# Nanobody variants against RNA polymerase subunit omega

The target is DNA-directed RNA polymerase subunit omega from Desulforapulum autotrophicum.

Target sequence: MARVTIEDCLKNVPSRFALVHMAALRVRQLREGADLLIKPSKNEDAVIALREIAANRIVLKNKSDKKG

Starting nanobody, numbered sequentially along the chain: EVQLVESGGGLVQPGGSLRLSCAASGRPISDYDMAWFRQAPGQEREFVAGIYAGSDNTLYADSVRGRFTNSRDNSKNTLYLQMNSLRAEDTAVYYCAADPPTPNLFIPSPRGYKYWGQGTLVTVSS

Co-folded model of the target and the binder:
Amino acid sequence: MARVTIEDCLKNVPSRFALVHMAALRVRQLREGADLLIKPSKNEDAVIALREIAANRIVLKNKSDKKG
Amino acid sequence: EVQLVESGGGLVQPGGSLRLSCAASGRPISDYDMAWFRQAPGQEREFVAGIYAGSDNTLYADSVRGRFTNSRDNSKNTLYLQMNSLRAEDTAVYYCAADPPTPNLFIPSPRGYKYWGQGTLVTVSS
């Protein structure tokens, strides 16, 4: 079982502040019953959210490659 | 509920171009986060390109950035994927997917989408 680190997450997000923001948004979604974006596990929602971010399964919408 | 139908797949030589279409019915595509995914034989579906609900902001996988262009025509209720400079590794079944938008977050993962088309095969071979 691979552990997730802050450094793993920071490969996919631009800053520690952005990481905290993303995780908070995702934890709220998980508490409201959103489907997991990674393999199910017996982890707290915060750990699940961090694992999803480290696996590049969610991004902030303020980022895009081309704005329309 | 939205229904999605992909078209435009086919056989093309390396370096060639192809345009995929994803025609939607039932609801306006501007109301959905939408994405293209692809699946090569023996592999899981992978994210190719996305477009955010209510805008034309797009996101691309690194492997296709600069070669593929994702766009939406709301008047035709259709999402397009223009694929240029095609390579053998682009060979896959391409899927169009849609999900009601999530505030602030976009999901480049197949698990995040409820609505899927049937797929269209793209083969890049000489």
């Amino acid at each position: 079982m691979a552990r997730v680190t802050i450094e793993d997450c920071l490969k996919n997000v631009p800053s520690r502040f952005a990481l905290v923001h993303m995780a908070a948004l995702r934890v709220r979604q998980l508490r409201e019953g959103a489907d997991l974006l990674i393999k199910p596990s017996k982890n707290e929602d915060a750990v699940i959210a961090l694992r999803e971010i480290a696996a590049n399964r969610i991004v902030l919408k303020n980022k895009s490659d081309k704005k329309g | 509920e939205v229904q999605l139908v992909e078209s435009g797949g086919g056989l093309v030589q390396p370096g060639g171009s192809l345009r995929l279409s994803c025609a939607a019915s039932g609801r306006p595509i501007s109301d959905y986060d939408m994405a293209w995914f692809r699946q090569a034989p023996g592999q899981e579906r992978e994210f190719v390109a996305g477009i955010y609900a209510g805008s034309d902001n797009t996101l691309y996988a690194d492997s296709v950035r600069g070669r593929f262009t994702n766009s939406r025509d709301n008047s035709k209720n259709t999402l397009y994927l223009q694929m240029n400079s095609l390579r053998a590794e682009d060979t896959a079944v391409y899927y169009c997917a849609a999900d009601p938008p999530t505030p602030n977050l976009f999901i480049p993962s197949p698990r995040g989408y409820k609505y899927w088309g049937q797929g269209t095969l793209v083969t890049v071979s000489s």

All structures and effects on binding described here are computed predictions, not laboratory measurements.

## 1. What does Asp99Glu + Thr102Pro + Asn104Leu do?

The variant ranks lower than the starting design. In the original CDR3 loop, Thr102 and Asn104 hydrogen-bond through their backbones to target Lys61, while Asp99 has no steady contact. Proline may restrict the shape those bonds need, but the variant cannot be placed reliably on the target.

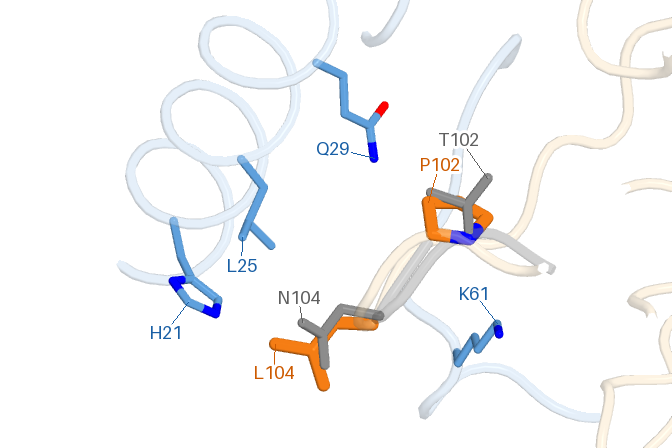
Asn104Leu and Thr102Pro near target Leu25, Gln29 and Lys61, with old side chains gray, new ones orange and target residues blue. Each close-up shows one of several predicted models, with close polar atoms joined by dashes; only those that persist from model to model count as bonds in the text.

## 2. How does Tyr52Met + Asp56Glu fare?

It ranks worse than the start. In CDR2, Tyr52 lies against target Lys61 and hydrogen-bonds to the backbone of target Lys63, while Asp56 touches target Gly68. Methionine lacks tyrosine's ring and hydroxyl, which may matter, although the new contacts are uncertain.

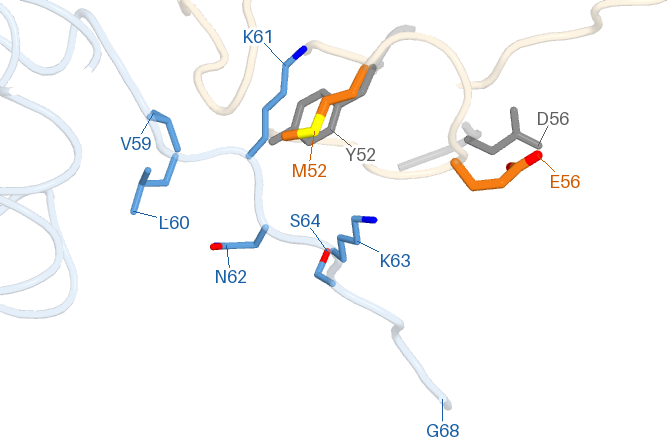
Tyr52Met and Asp56Glu near target Lys61, Lys63 and Gly68.

## 3. What follows from Leu105Pro + Pro108Ser?

This pair ranks lower, with no dependable binding geometry. In the starting CDR3, Leu105 rests on target Leu25, Arg26 and Leu60, and Pro108 on target Arg57, Ile58 and Val59. Both replacements reduce nonpolar surface, plausibly costing packing.

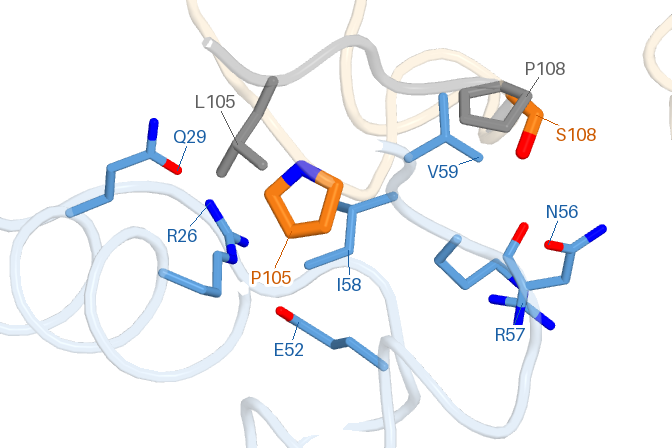
Leu105Pro and Pro108Ser laid onto the earlier pose, near target Arg26, Arg57 and Val59.

## 4. Where does Ala53Gly + Thr58Glu + Pro108Leu rank?

It ranks higher and becomes the working design. Leu108 contacts target Asn56, Arg57 and Val59 and adds a backbone hydrogen bond with that arginine, probably because leucine has the backbone NH that proline lacks. Neighboring Ser109 gains a bond to the backbone of target Leu37.

In CDR2, position 53 has no steady contact either way, and Glu58 gives up threonine's backbone bonds with target Asp65 and Lys66. Binder Tyr52 and Asn57 now bond to the backbone of target Asn62. No replacement can be credited alone.

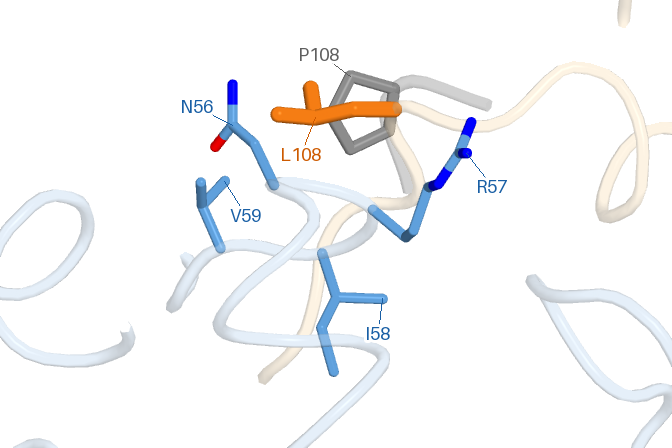
Pro108Leu beside target Asn56, Arg57 and Val59.

## 5. What happens with Ile107Phe + Ser109Arg + Gly112Asp?

The variant ranks far below the working design. All the replaced CDR3 residues lie near target Leu37, though Gly112 only grazes it. Larger side chains may crowd this spot, and Arg109 may repel target Arg57, but the modelled placement is too uncertain to tell.

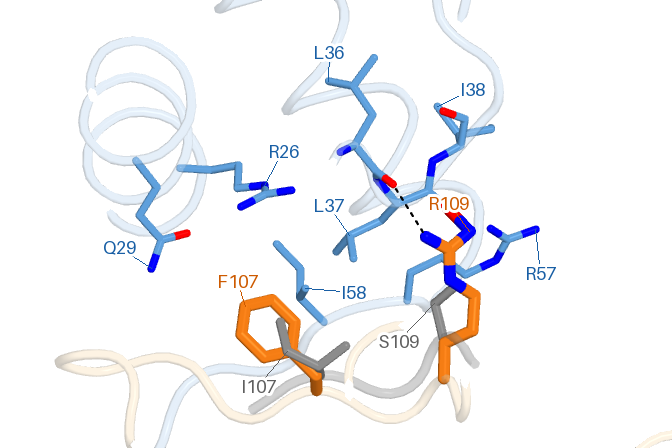
Ser109Arg and Ile107Phe near target Leu37 and Arg57.

## 6. How does Pro101Asn + Phe106Asp compare?

It ranks far worse, and no reliable complex emerges. In CDR3, Pro101 only brushes target Lys61, whereas Phe106 leans on that lysine and pairs its backbone with target Val59. Exchanging an aromatic ring for a small charged group may undermine this strand pairing.

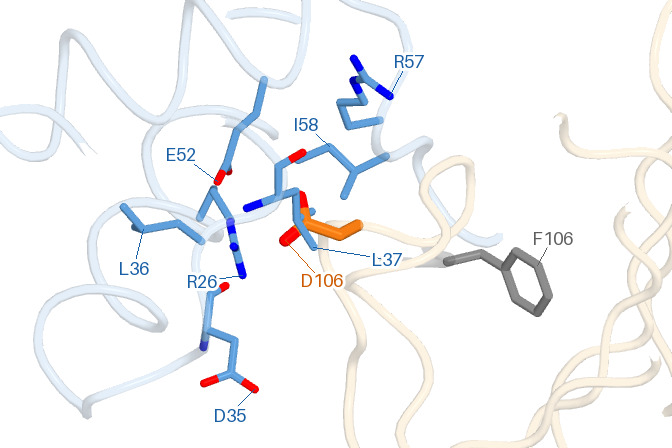
Phe106Asp laid onto the earlier pose, with target Leu37, Arg57 and Ile58.

## 7. What does Tyr52Arg + Thr102Ile + Ser109Ala do?

This combination ranks much lower. Alanine removes the hydroxyl with which Ser109 bonds to the backbone of target Leu37. Arginine puts positive charge where Tyr52 meets target Lys61, which Thr102 also binds through its backbone. Lost bonding or repulsion could contribute, but the new contacts are unresolved.

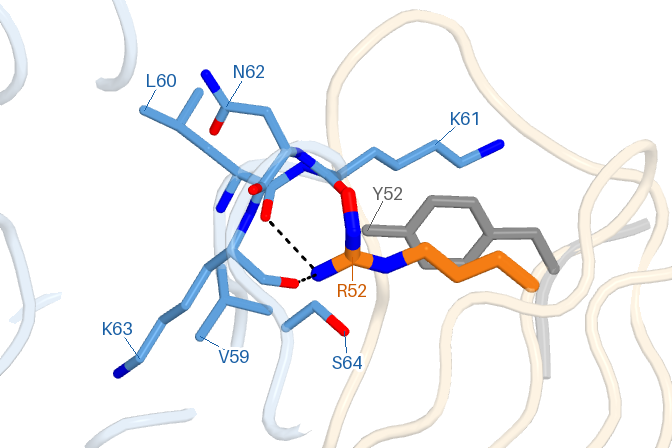
Tyr52Arg near target Lys61 and Asn62.

## 8. How does Tyr52Leu + Glu58Lys + Leu108Ile fare?

It ranks lower. Ile108 keeps leucine's contacts, and Lys58 gains a backbone bond with target Asp65. Leu52 still touches target Lys61, but binder positions 52 and 57 lose their bonds to target Asn62, as Ser109 does to target Leu37. These losses may outweigh the gain.

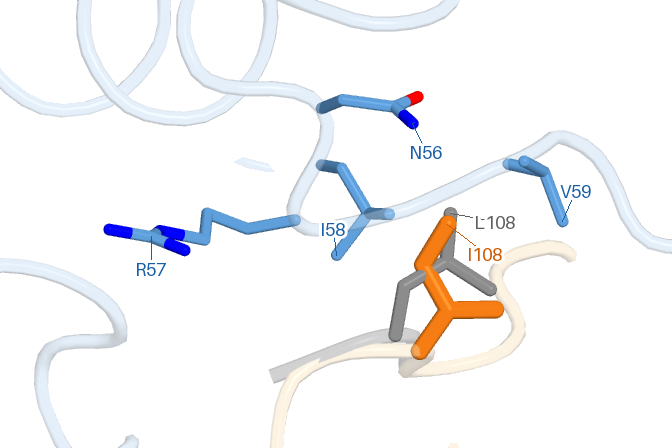
Leu108Ile beside target Asn56, Arg57 and Val59.

## 9. What comes of Asn57Lys + Leu108Arg + Ser109Thr?

The result ranks worse and has no trustworthy placement. In the working design, Asn57 bonds to the backbone of target Asn62, while Leu108 and Ser109 pair with the backbone of target Arg57. Added positive charge may suit this arginine- and lysine-bearing stretch poorly.

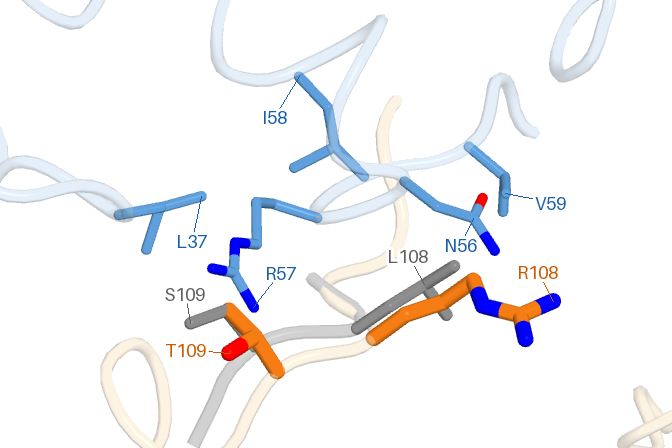
Leu108Arg and Ser109Thr near target Leu37, Arg57 and Val59.

## 10. What happens with Thr102Asn + Leu105Phe + Ser109Asn?

The variant ranks better and is carried forward. Phe105 keeps leucine's contacts with target Met22, Leu25, Arg26 and Leu60 and also reaches target Gln29, Ile58 and Val59. Its ring appears to fill the space between helix and strand more fully.

Binder Asn102 and Asn104 gain hydrogen bonds to target Gln29, while Asn109 stays against target Arg57 but loses serine's hydrogen bonds. Both the packing and the new polar contacts may contribute.

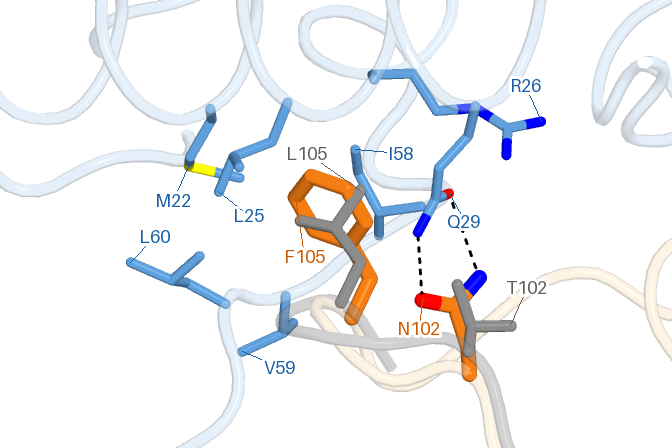
Leu105Phe and Thr102Asn with target Met22, Leu25, Gln29 and Leu60.

## 11. Where does Phe105Leu + Ile107Val rank?

It ranks lower than the new working design. Leu105 no longer reaches target Gln29, Ile58 or Val59, and binder Asn104 loses its bond to that glutamine. Val107 retains target Leu37 and adds target Ile58, apparently without making up for the missing ring.

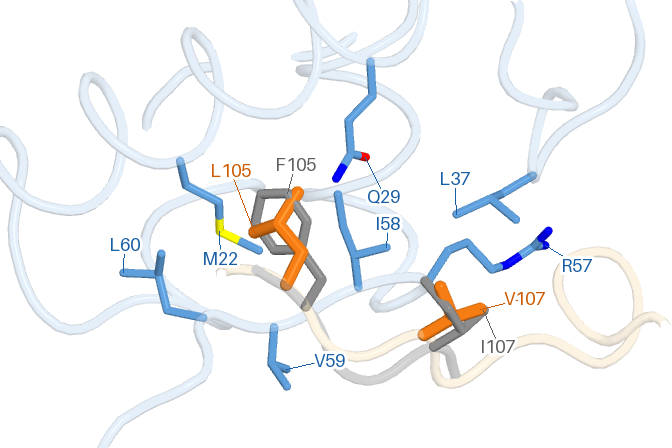
Phe105Leu and Ile107Val with target Gln29, Leu37 and Ile58.

## 12. How does Asn104Gly + Pro110Val compare?

This CDR3 pair ranks higher and joins the working design. Gly104 keeps the backbone bond with target Lys61 but gives up asparagine's contacts with target Leu25 and Gln29. The backbone of binder Pro103 now bonds to that glutamine, and position 110 has no steady contact before or after. The contacts do not clearly explain the gain, though the loop may settle more easily.

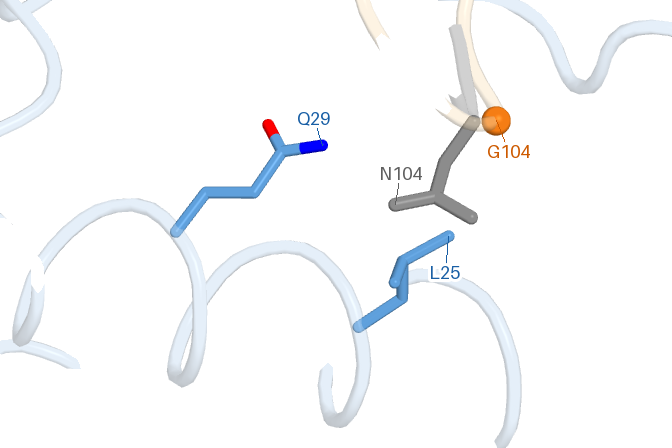
Asn104Gly beside target Leu25 and Gln29.

## 13. What follows from Asn102Pro + Phe105Leu + Leu108Pro?

The variant ranks far lower, and its position on the target is uncertain. It removes the Asn102 amide that bonds to target Gln29, the Phe105 ring, and the backbone NH of Leu108 beside target Arg57. CDR3 probably loses support along its length.

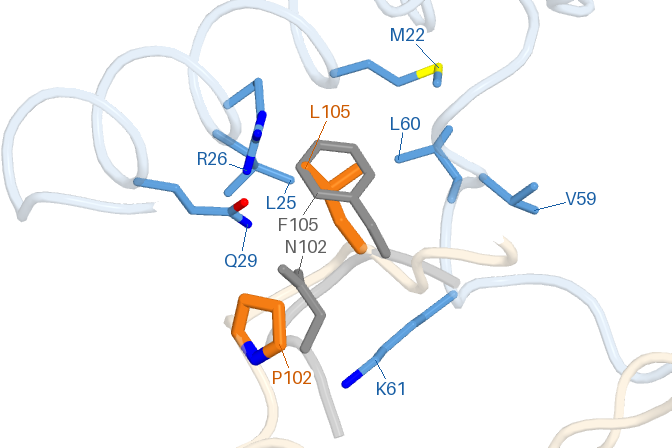
Phe105Leu and Asn102Pro near target Leu25, Gln29 and Lys61.

## 14. What does Asp56Gln + Leu59Asn do?

It ranks about the same and is not adopted. Before and after, CDR2 position 56 has no steady partner and position 59 only skims target Val59. Gains elsewhere, including a bond from binder Asn57 to target Asp65, bring no evident advantage.

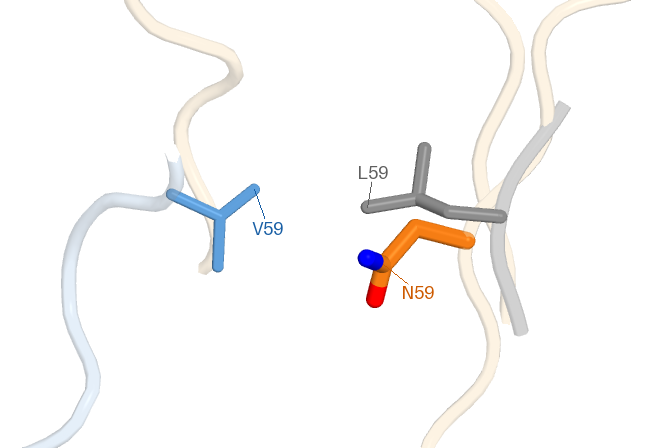
Leu59Asn beside target Val59.

## 15. How does Asn57Arg + Pro103Leu + Gly104Trp fare?

It ranks worse. Arg57 forms a salt bridge with target Asp65, and Trp104 reaches target Leu25. However, Leu103 touches target Lys66 instead of bonding to target Gln29, and binder Phe106 comes off target Lys61. The new contacts may come at the expense of CDR3's fit.

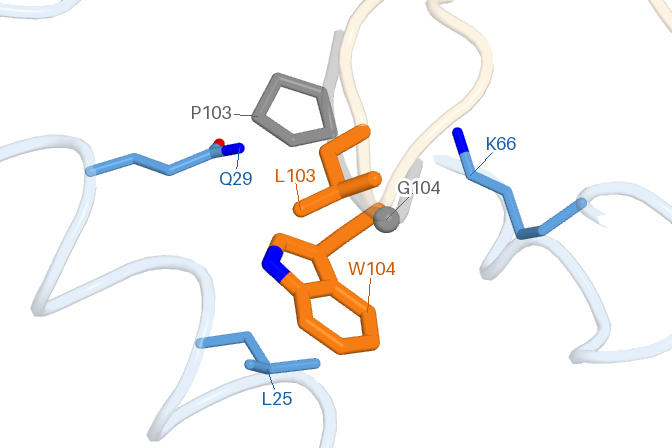
Gly104Trp and Pro103Leu with target Leu25, Gln29 and Lys66.

## 16. What comes of Tyr52Arg + Asp56Ser + Pro103Ile?

This variant ranks lower. Ile103 preserves the backbone bond to target Gln29, and Ser56 picks up target Gly68. Arg52 lies against target Lys61 as tyrosine does, but brings like charges together, so repulsion is a plausible cause.

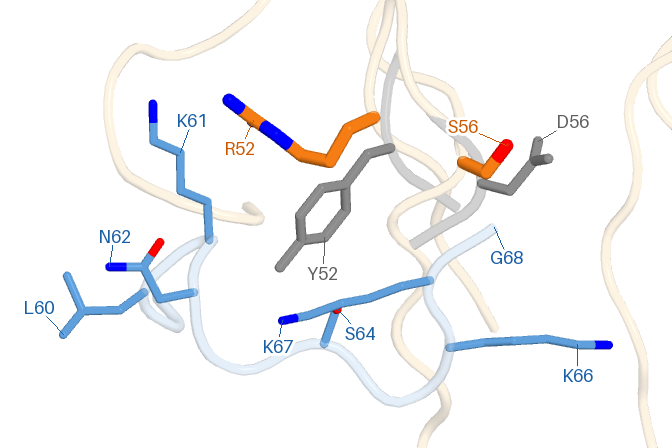
Tyr52Arg and Asp56Ser with target Lys61 and Gly68.

## 17. Where does Gly104Leu + Phe105Leu + Ile107Thr rank?

It ranks far worse. Leu104 gains target Leu25, but Leu105 loses target Met22, Gln29 and Ile58, and binder Pro103 loses its bond to that glutamine. Thr107 still meets target Leu37, now with a more polar side chain. Poorer hydrophobic packing may underlie the drop.

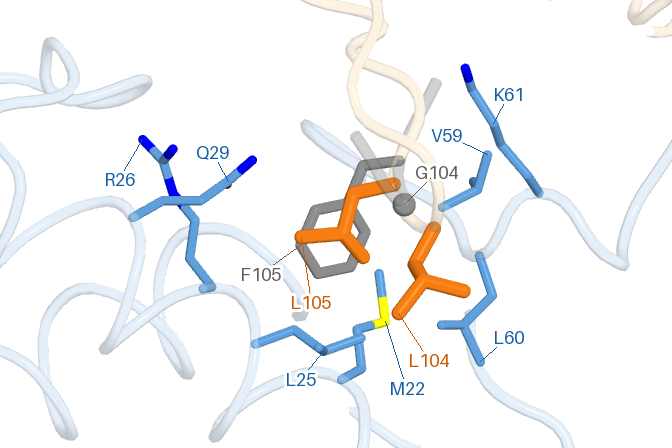
Phe105Leu and Gly104Leu with target Met22, Leu25 and Gln29.

## 18. What happens with Ser55Gly + Gly104Tyr + Asn109Ser?

The variant ranks roughly level, so the working design stays. CDR2 position 55 has no steady contact either way. Tyr104 reaches target Leu25 and Ser109 regains its bond to the backbone of target Leu37, while binder Pro103 loses its bond to target Gln29. Gains and losses may cancel, and a large residue at 104 is tolerated in this combination.

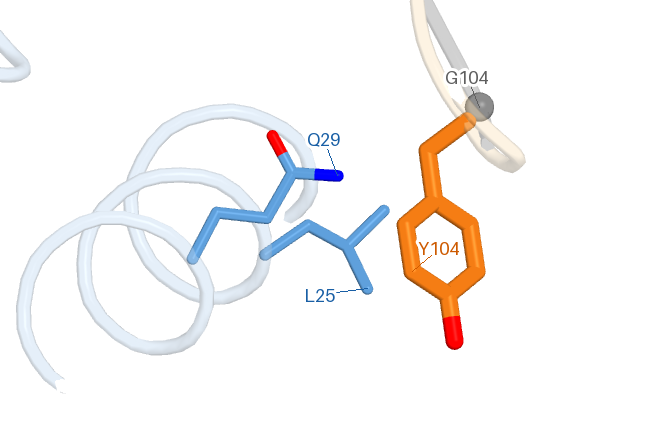
Gly104Tyr beside target Leu25 and Gln29.

## 19. How does Pro101Val + Arg111Lys compare?

It ranks much lower. In CDR3, Val101 merely grazes target Lys61, as proline does. Lys111 keeps arginine's contact with target Leu37 but loses target Ile38. So small a change hardly explains so large a drop, although proline's rigidity or arginine's broad, flat tip may help shape the loop.

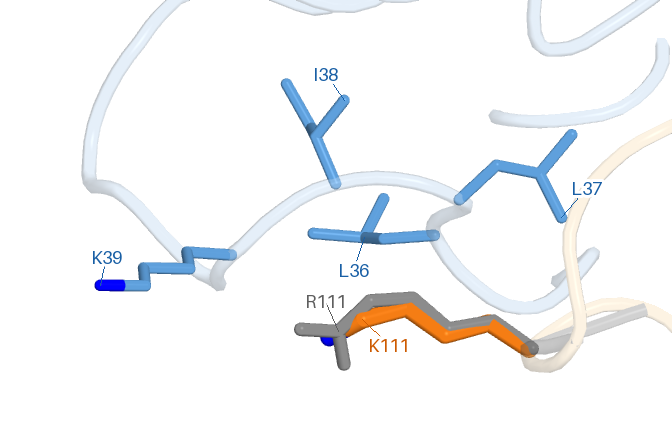
Arg111Lys beside target Leu37 and Ile38.

## What does this target want from a binder?

The best design is variant 12, which ranks far higher than the start and has a moderately confident predicted interface. It carries Ala53Gly + Thr58Glu + Thr102Asn + Asn104Gly + Leu105Phe + Pro108Leu + Ser109Asn + Pro110Val.

Final sequence: EVQLVESGGGLVQPGGSLRLSCAASGRPISDYDMAWFRQAPGQEREFVAGIYGGSDNELYADSVRGRFTNSRDNSKNTLYLQMNSLRAEDTAVYYCAADPPNPGFFILNVRGYKYWGQGTLVTVSS

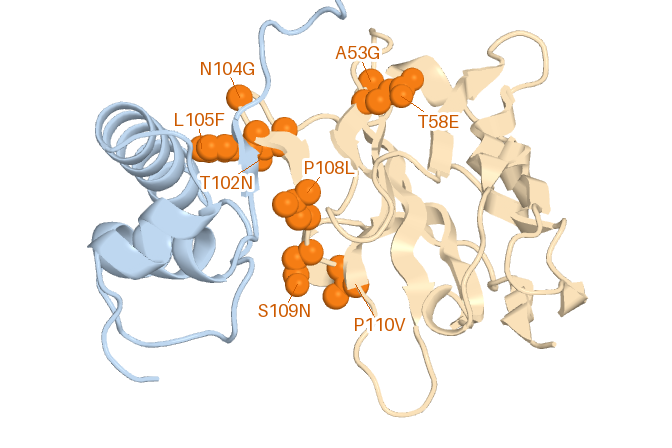
The final complex, with the target pale blue, the binder pale orange and side chains that differ from the start as orange spheres.

The predictions favor a CDR3 that runs along the target's strand, with the backbones of binder 104, 106 and 108 bonded to target Lys61, Val59 and Arg57. They favor nonpolar side chains along this stretch: Phe105 between helix and strand, Phe106 against target Lys61, Ile107 against target Leu37, and Leu108 against target Val59. Glycine at 104 belongs to the best design, though small size is not essential there.

Around this core, the favored design offers target Gln29 hydrogen bonds from Asn102 and the Pro103 backbone. It flanks target Lys61 with aromatic Tyr52 and a salt bridge from CDR1 Asp33, retains Pro101, and lays Arg111 against target Leu37 and Ile38.

The predictions disfavor variants with proline at binder 102 or 105, a return to Leu105 or Pro108, aspartate at 106, or arginine at 52, 108 or 109 near the target's positive charges. Because every variant combines replacements, each of these single-position preferences remains an inference.